# Tuning a helical minibinder against a FAS1 domain-containing protein

The starting design is a 67-residue minibinder made of two helices joined by a glycine-rich loop. It has no reliably predicted position on its target, a FAS1 domain-containing protein.

Target: MKNKTIIENAKAAGEFNTLLKMLGKAGLTRKLNSKWPFTVFAPSDKAFAEVPPSELEKWMNNKERLEKILTYHVLQGLAMSADVKKMETVKTLHGRRLDINVTSKGIRVNGAKVLKPDIECSNGVIHIIDSVLTP

Starting binder: DEESEEEREDREWFEKQFREQMQEFQLFQQRFQRQRGAGGGGPTPADLFFYLNFRRFYEQYQEYLQQ

Folding the sequences together gives this model.
Amino acid sequence: MKNKTIIENAKAAGEFNTLLKMLGKAGLTRKLNSKWPFTVFAPSDKAFAEVPPSELEKWMNNKERLEKILTYHVLQGLAMSADVKKMETVKTLHGRRLDINVTSKGIRVNGAKVLKPDIECSNGVIHIIDSVLTP
Amino acid sequence: DEESEEEREDREWFEKQFREQMQEFQLFQQRFQRQRGAGGGGPTPADLFFYLNFRRFYEQYQEYLQQ
Repeated sequence: MKNKTIIENAKAAGEFNTLLKMLGKAGLTRKLNSKWPFTVFAPSDKAFAEVPPSELEKWMNNKERLEKILTYHVLQGLAMSADVKKMETVKTLHGRRLDINVTSKGIRVNGAKVLKPDIECSNGVIHIIDSVLTP
Repeated sequence: DEESEEEREDREWFEKQFREQMQEFQLFQQRFQRQRGAGGGGPTPADLFFYLNFRRFYEQYQEYLQQ
């Protein structure tokens, strides 16, 4: 895992097919394969299933909108869950902030639950979340 | 080869990220100067996280410019 990029780990997991397709459509795949460290709050295919198909189609047909949605899931830098827990908000690559809520049951970012944190990659970290973040 | 649409988009994307991070860093520095002048406390954990990641980002961006 740690010797693979965020994109390679997402491909290997087999649960991020919608996310990977959206990243490719937005032209973000190459950017997220760079050496710059990123933190990605990655919605699974199950999380995307909760999004109405008509909304997904609108996003897929508007590259600017798609990029804004996707960059809302991305932080510049390496933010492990221990770091995230210390923050009240965090600025995304989109520019807007995510609200961080921590309880005994875990971390929520804008209400989305972190299902599996701290998937270490060669160029960052993935935190799997249970719903799609919209700015 | 001439710059492709993808290469131009990547270059513009990196330039935008650098500009935005530099603006955020300048605001961060101004906040620290106010805190030191007003006798405020030291950096918060969020401030330290931002500073460490910005330093790493800046170094990588400088390497990018040299290629």

All structures here are computed, and the effect of each swap is inferred from them rather than measured. Each design is compared with the parent sequence, meaning the best one so far. Swapped residues always belong to the binder.

## Gln17Met and Gln60Val

Together, Gln17Met in helix 1 and Gln60Val in helix 2 are predicted to be helpful. The binder now settles into place, with Met17 against the target's Trp36, Phe38, Gln76 and Leu93, and Val60 against its Lys35 and Trp36. Nonpolar side chains probably cover this largely hydrophobic patch better than glutamine's amide, though neither swap can be credited alone. Both enter the parent sequence.

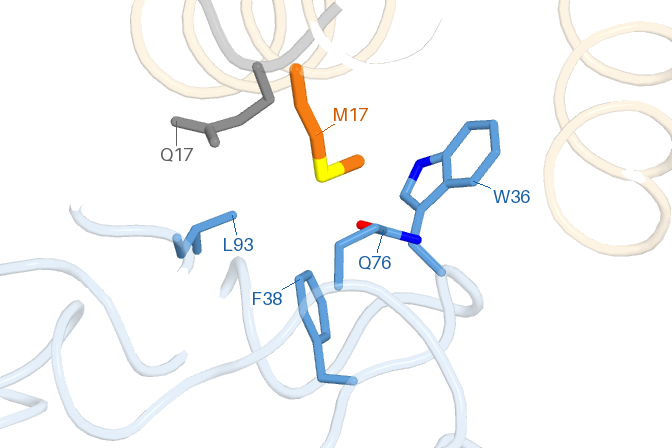
Gln17Met near target Trp36, Phe38, Gln76 and Leu93, with the old side chain gray, the new one orange and target residues blue. Only one of the repeated predictions is pictured each time, with dashes for its possible hydrogen bonds; a bond that most other predictions lack is treated as absent in the text.

## Asp10Glu and Trp13Tyr

Making Asp10Glu and Trp13Tyr in helix 1 is predicted to be harmful. In the parent, Asp10 forms salt bridges with target Arg30 and Lys31, while Trp13 lies against target Leu28, Lys31, Phe38 and Leu93. The swaps preserve charge and aromatic character, yet the binder's placement becomes uncertain, so the cause is unclear. Neither is kept.

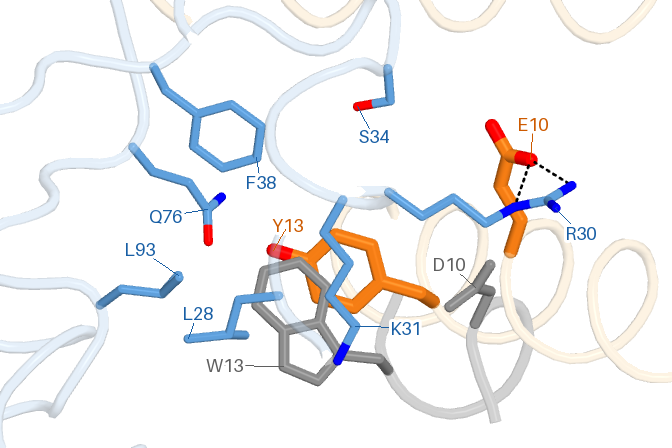
Trp13Tyr and Asp10Glu beside target residues including Leu28, Arg30, Lys31 and Phe38.

## Phe18Asp and Val60Ile

The calculation disfavors Phe18Asp in helix 1 combined with Val60Ile. Phe18 has no consistent target contact in this parent, whereas Val60 rests on target Lys35 and Trp36. The new design has no dependable binding position. Aspartate may destabilize the helix, or the larger isoleucine may fit poorly, and the pair is dropped.

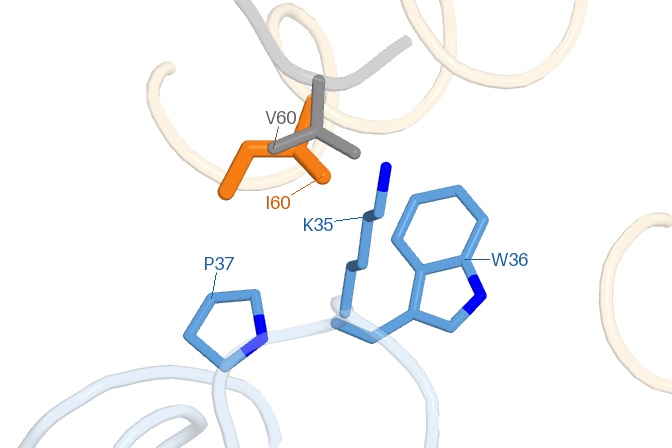
Val60Ile next to target Lys35, Trp36 and Pro37.

## Trp13Ala and Gly40Glu

With Trp13Ala and Gly40Glu, the binder is predicted to bind more weakly. Alanine's methyl group cannot fill the space that Trp13 occupies against target Leu28, Lys31, Phe38 and Leu93. Gly40 makes no regular target contact, but replacing it could restrict the connecting loop. Either change might explain why the complex becomes ill defined, and the parent stands.

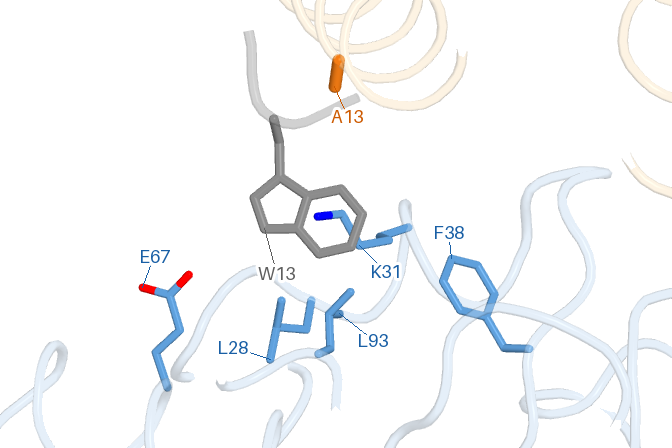
Trp13Ala among target Leu28, Lys31, Phe38, Glu67 and Leu93.

## Phe14Tyr

Phe14Tyr, in helix 1, is predicted to bind much more tightly. Phe14 touches target Lys31, Ser34 and Trp36, while Tyr14 keeps only Trp36. Elsewhere, binder Glu20 gains a hydrogen bond to target Gln76, and binder Phe57 meets target Pro37 and Gly77. Some contacts lapse, including the salt bridge from binder Asp10 to target Lys31.

The added hydroxyl may favor a slightly different seating of both helices, although the local contacts do not explain so large a gain. Tyr14 is carried forward.

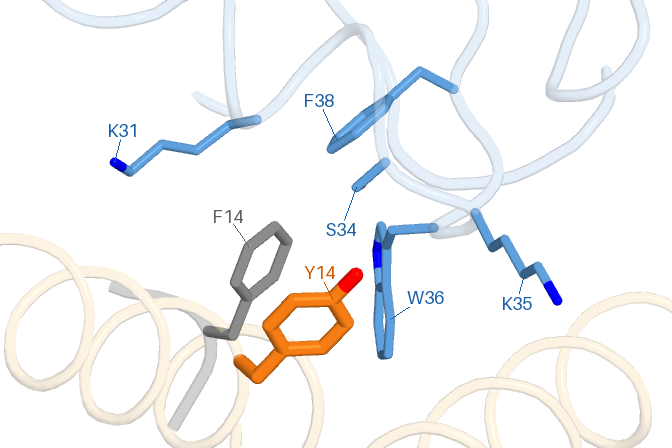
Phe14Tyr with target Lys31, Ser34, Lys35, Trp36 and Phe38.

## Glu20Asp and Val60Ile

Pairing Glu20Asp in helix 1 with Val60Ile is strongly disfavored by the calculation. The binder no longer docks convincingly. Aspartate may be too short to preserve Glu20's hydrogen bond to target Gln76, and isoleucine may crowd target Lys35 and Trp36. Val60Ile has now appeared in two disfavored designs, but never alone, so its role is unresolved. Both swaps are discarded.

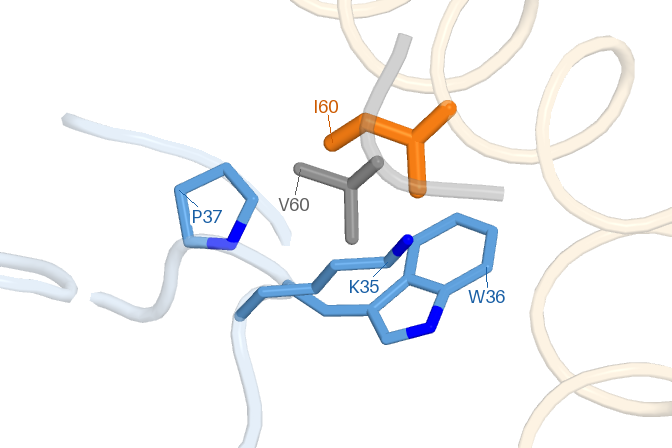
Val60Ile facing target Lys35, Trp36 and Pro37.

## Trp13Met and Ala46Glu

Trp13Met together with Ala46Glu in helix 2 is predicted to tighten binding. Trp13 contacts target Lys31 and Phe38, whereas Met13 lies along target Arg30 and Lys31, whose long carbon stems can suit a flexible, nonpolar partner. Ala46 has no lasting contact, but Glu46 reaches target Met87 and hydrogen bonds to the backbone of target Glu88.

Binder Gln21 also shifts onto target Trp36, and binder Glu20 loses its hydrogen bond. Either swap could supply the gain, and both join the parent sequence.

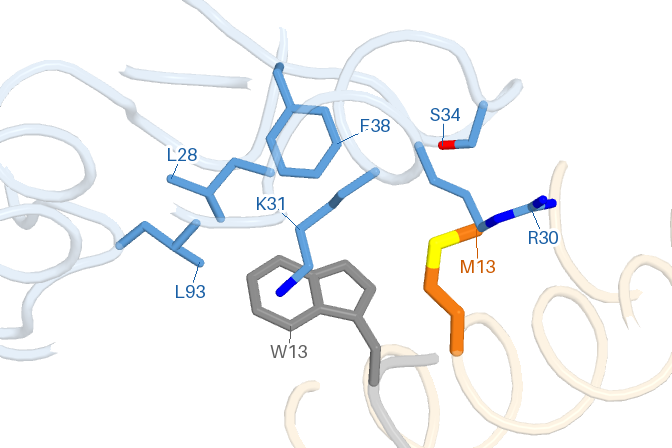
Trp13Met near target residues including Arg30, Lys31 and Phe38.

## Phe18Val and Pro45Ile

Phe18Val with Pro45Ile is predicted to be very harmful. In this parent, Phe18 leans on target Trp36, and Pro45, at the start of helix 2, touches target Lys86. The design has no well-defined placement after the swaps. Valine removes an aromatic ring, and isoleucine replaces a proline that may help initiate the helix, so either could be responsible. Neither is retained.

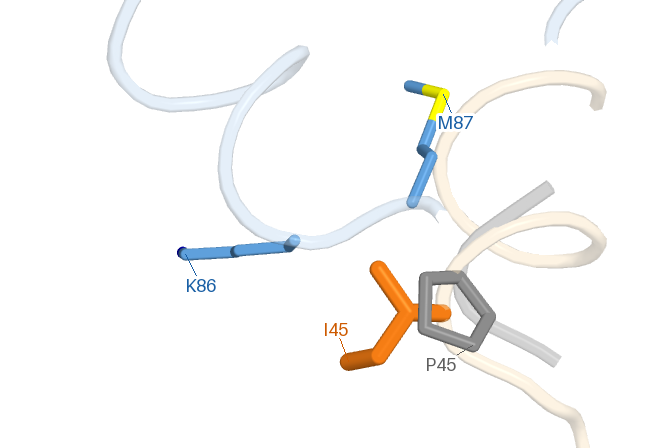
Pro45Ile beside target Lys86 and Met87.

## Leu27Glu

Leu27Glu, in helix 1, is predicted to be harmless but no improvement. Neither side chain consistently touches the target, which probably explains why a new charge is tolerated. Binder Gln21 loses a hydrogen bond to target Gln76 at no evident cost. The parent keeps Leu27.

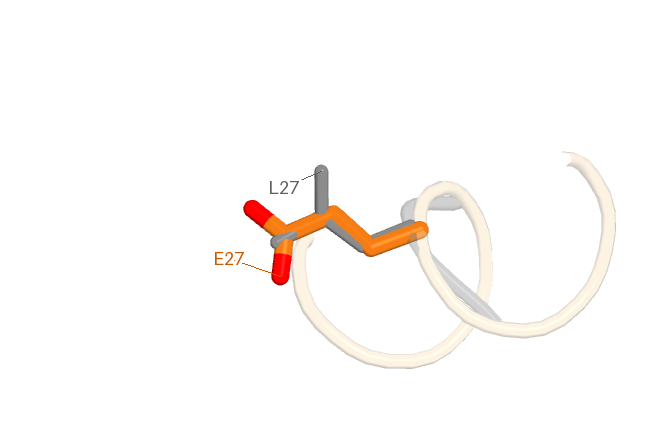
Leu27Glu, with no target residue close enough to be drawn.

## Phe18Leu

Phe18Leu is predicted to weaken binding greatly. Leucine fails to maintain Phe18's contact with target Trp36, and binder Gln21 slips off that tryptophan too. New contacts, such as binder Met17 with target Phe38, do not compensate.

This swap isolates position 18 and suggests that hydrophobicity is not enough there: the reach and flat face of the ring seem to matter. The earlier designs containing aspartate and valine are consistent with that reading. Phe18 stays.

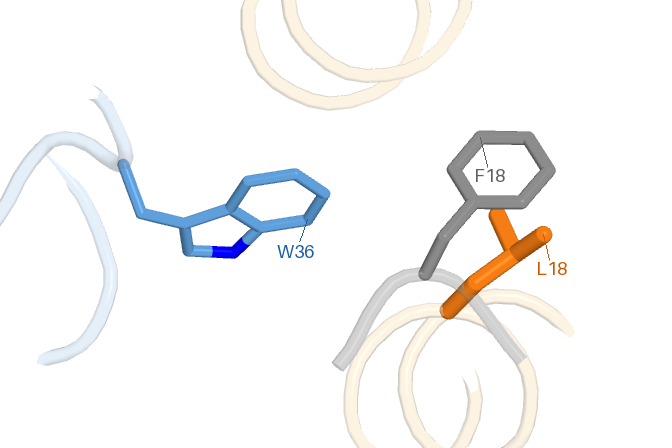
Phe18Leu alongside target Trp36.

## Arg56Trp

The calculation strongly disfavors Arg56Trp in helix 2. Tryptophan keeps arginine's contact with target Leu78 and adds target Pro37. Farther along the interface, binder Glu46 leaves target Met87 and the Glu88 backbone for a salt bridge with target Arg97. The bulky ring may be displacing helix 2, a reminder that a new local contact need not improve the whole fit. The swap is set aside.

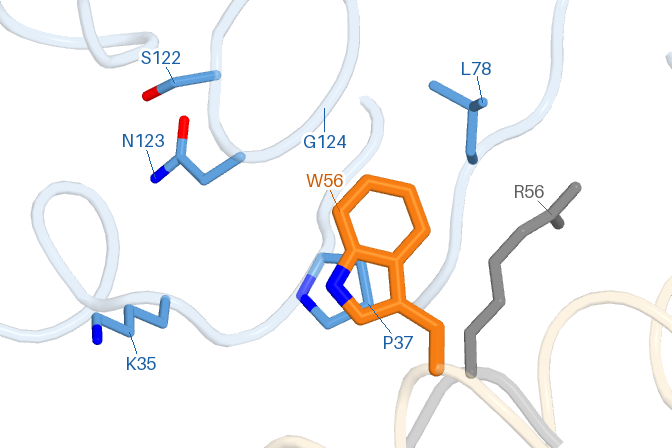
Arg56Trp among target residues including Lys35, Pro37 and Leu78.

## Glu46Met and Asn53Thr

A design carrying Glu46Met and Asn53Thr, both in helix 2, is predicted to bind more weakly. Met46 touches target Lys86 and Met87 but cannot make glutamate's hydrogen bond. Asn53 rests on target Gly77 and hydrogen bonds to the backbone of target Leu78, while the shorter Thr53 only grazes Gly77. Binder Phe49 and Arg56 also lose contact with Leu78. Weaker anchoring to the target backbone is a plausible cause, and the parent is unchanged.

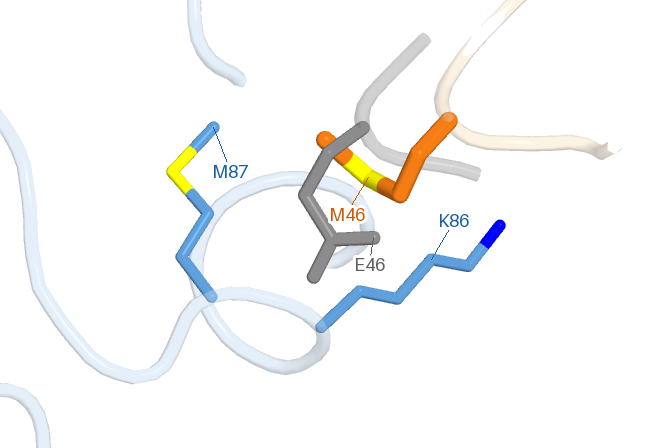
Glu46Met near target Lys86 and Met87, with the old binder laid onto the new pose.

## Glu9Arg and Asn53Tyr

Glu9Arg in helix 1 plus Asn53Tyr is predicted to be severely harmful. Glu9 forms a salt bridge with target Arg30, so arginine would bring like charges together. Tyrosine is probably too large for Asn53's place against target Gly77 and the Leu78 backbone. With no trustworthy arrangement of the complex, these explanations cannot be separated. Neither swap is adopted.

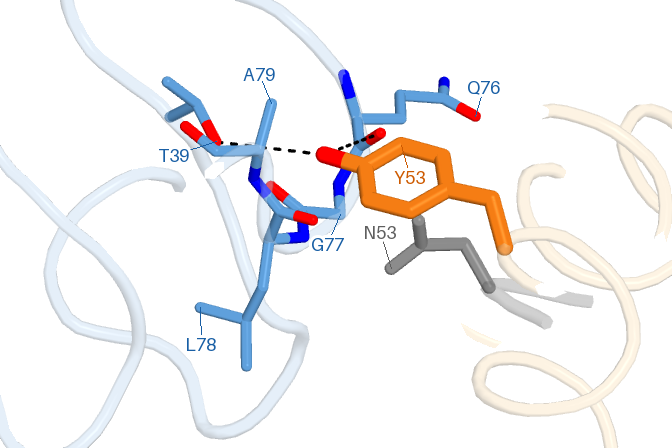
Asn53Tyr with target Thr39, Gln76, Gly77, Leu78 and Ala79.

## Tyr14Trp

Tyr14Trp is disfavored by the calculation. In the current parent, Tyr14 both lies against target Trp36 and hydrogen bonds to the backbone of target Lys35. Tryptophan touches both residues but loses that bond. Since phenylalanine also does less well than tyrosine, a suitably placed hydroxyl appears more useful here than ring size. Tyr14 remains.

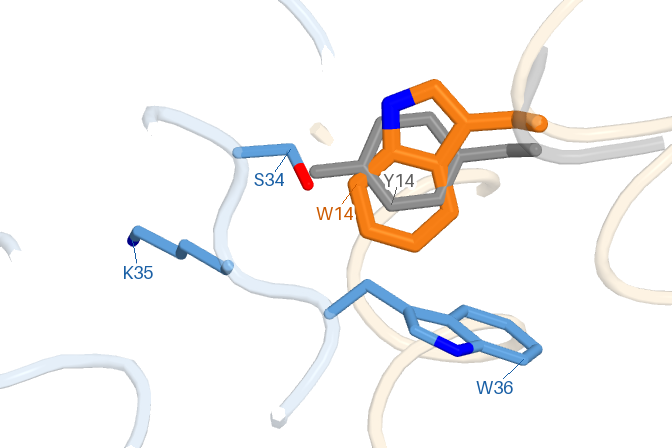
Tyr14Trp next to target Ser34, Lys35 and Trp36.

## Asp10Gly

With Asp10Gly, predicted binding is far weaker. Asp10 forms a salt bridge with target Arg30, which glycine scarcely brushes. The loss of charge pairing is a likely cause, and glycine's flexibility may also loosen helix 1. The parent retains Asp10.

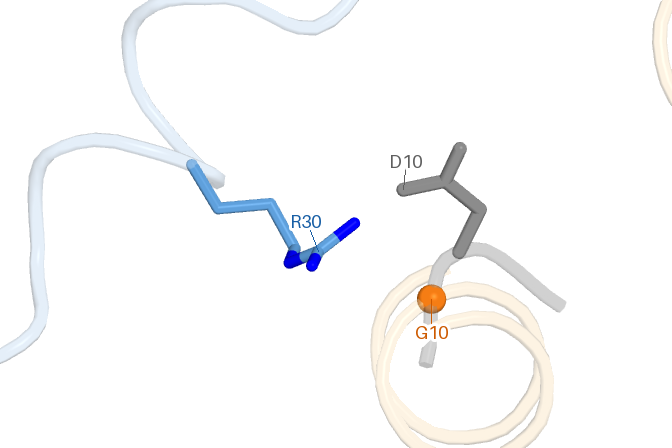
Asp10Gly opposite target Arg30.

## Glu46Arg and Arg56Ile

Glu46Arg with Arg56Ile is predicted to be roughly neutral. Arg46 still touches target Met87 but lacks the hydrogen bond to the Glu88 backbone, and Ile56 contacts target Pro37 as well as Leu78. Binder Met17 gains target Phe38, Gln76 and Leu93, while binder Glu9 loses its salt bridge. Gains and losses may cancel, but Glu46's hydrogen bond is evidently dispensable in this combination. The parent is kept.

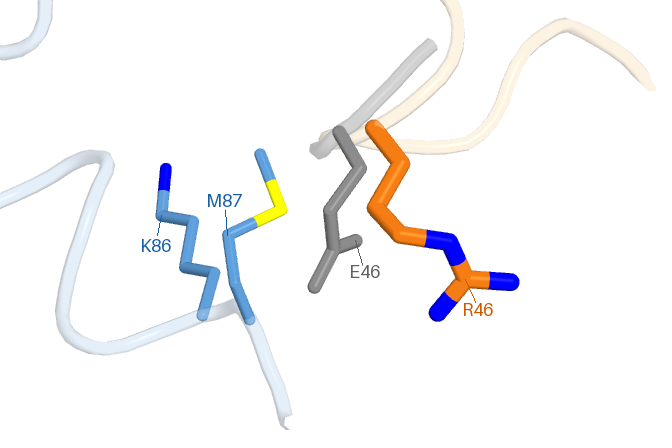
Glu46Arg near target Lys86 and Met87, with the old binder laid onto the new pose.

## The resulting binder

The best design carries Trp13Met, Phe14Tyr, Gln17Met, Ala46Glu and Gln60Val. It has a confidently modelled interface and is predicted to bind much more tightly than the starting design.

Best sequence: DEESEEEREDREMYEKMFREQMQEFQLFQQRFQRQRGAGGGGPTPEDLFFYLNFRRFYEVYQEYLQQ

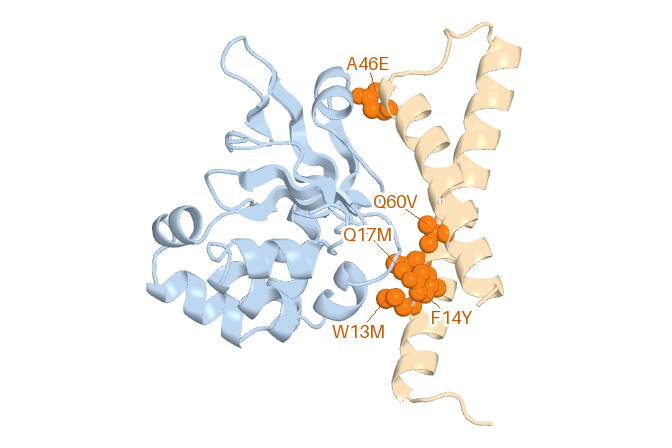
The whole complex, with the target pale blue, the binder pale orange and side chains that differ from the start as orange spheres.

## What the target asks of a binder

The predictions favor surrounding target Trp36 with aromatic and nonpolar side chains from both helices: binder Tyr14, Met17, Phe18, Phe57 and Val60. Single swaps give the clearest support to phenylalanine at 18 and to tyrosine at 14, where the hydroxyl can reach the target backbone.

Near target Arg30 and Lys31, the favored binder offers acidic residues at 9 and 10 and a flexible methionine at 13. Along helix 2, Phe49 covers target Leu78, Ala79 and Met87, Asn53 bonds to the target backbone, and Pro45 and Glu46 meet target Lys86 through Glu88. The evidence at 9, 13, 45, 46 and 53 comes from paired swaps, and position 46 appears to allow alternatives.

The calculations argue against glycine at 10, tryptophan at 14 or 56, and giving up the ring at 18. More tentatively, they discourage a positive charge facing target Arg30, isoleucine at 60 and replacing Asn53. Position 27, away from the interface, tolerates a charge but gains nothing from it.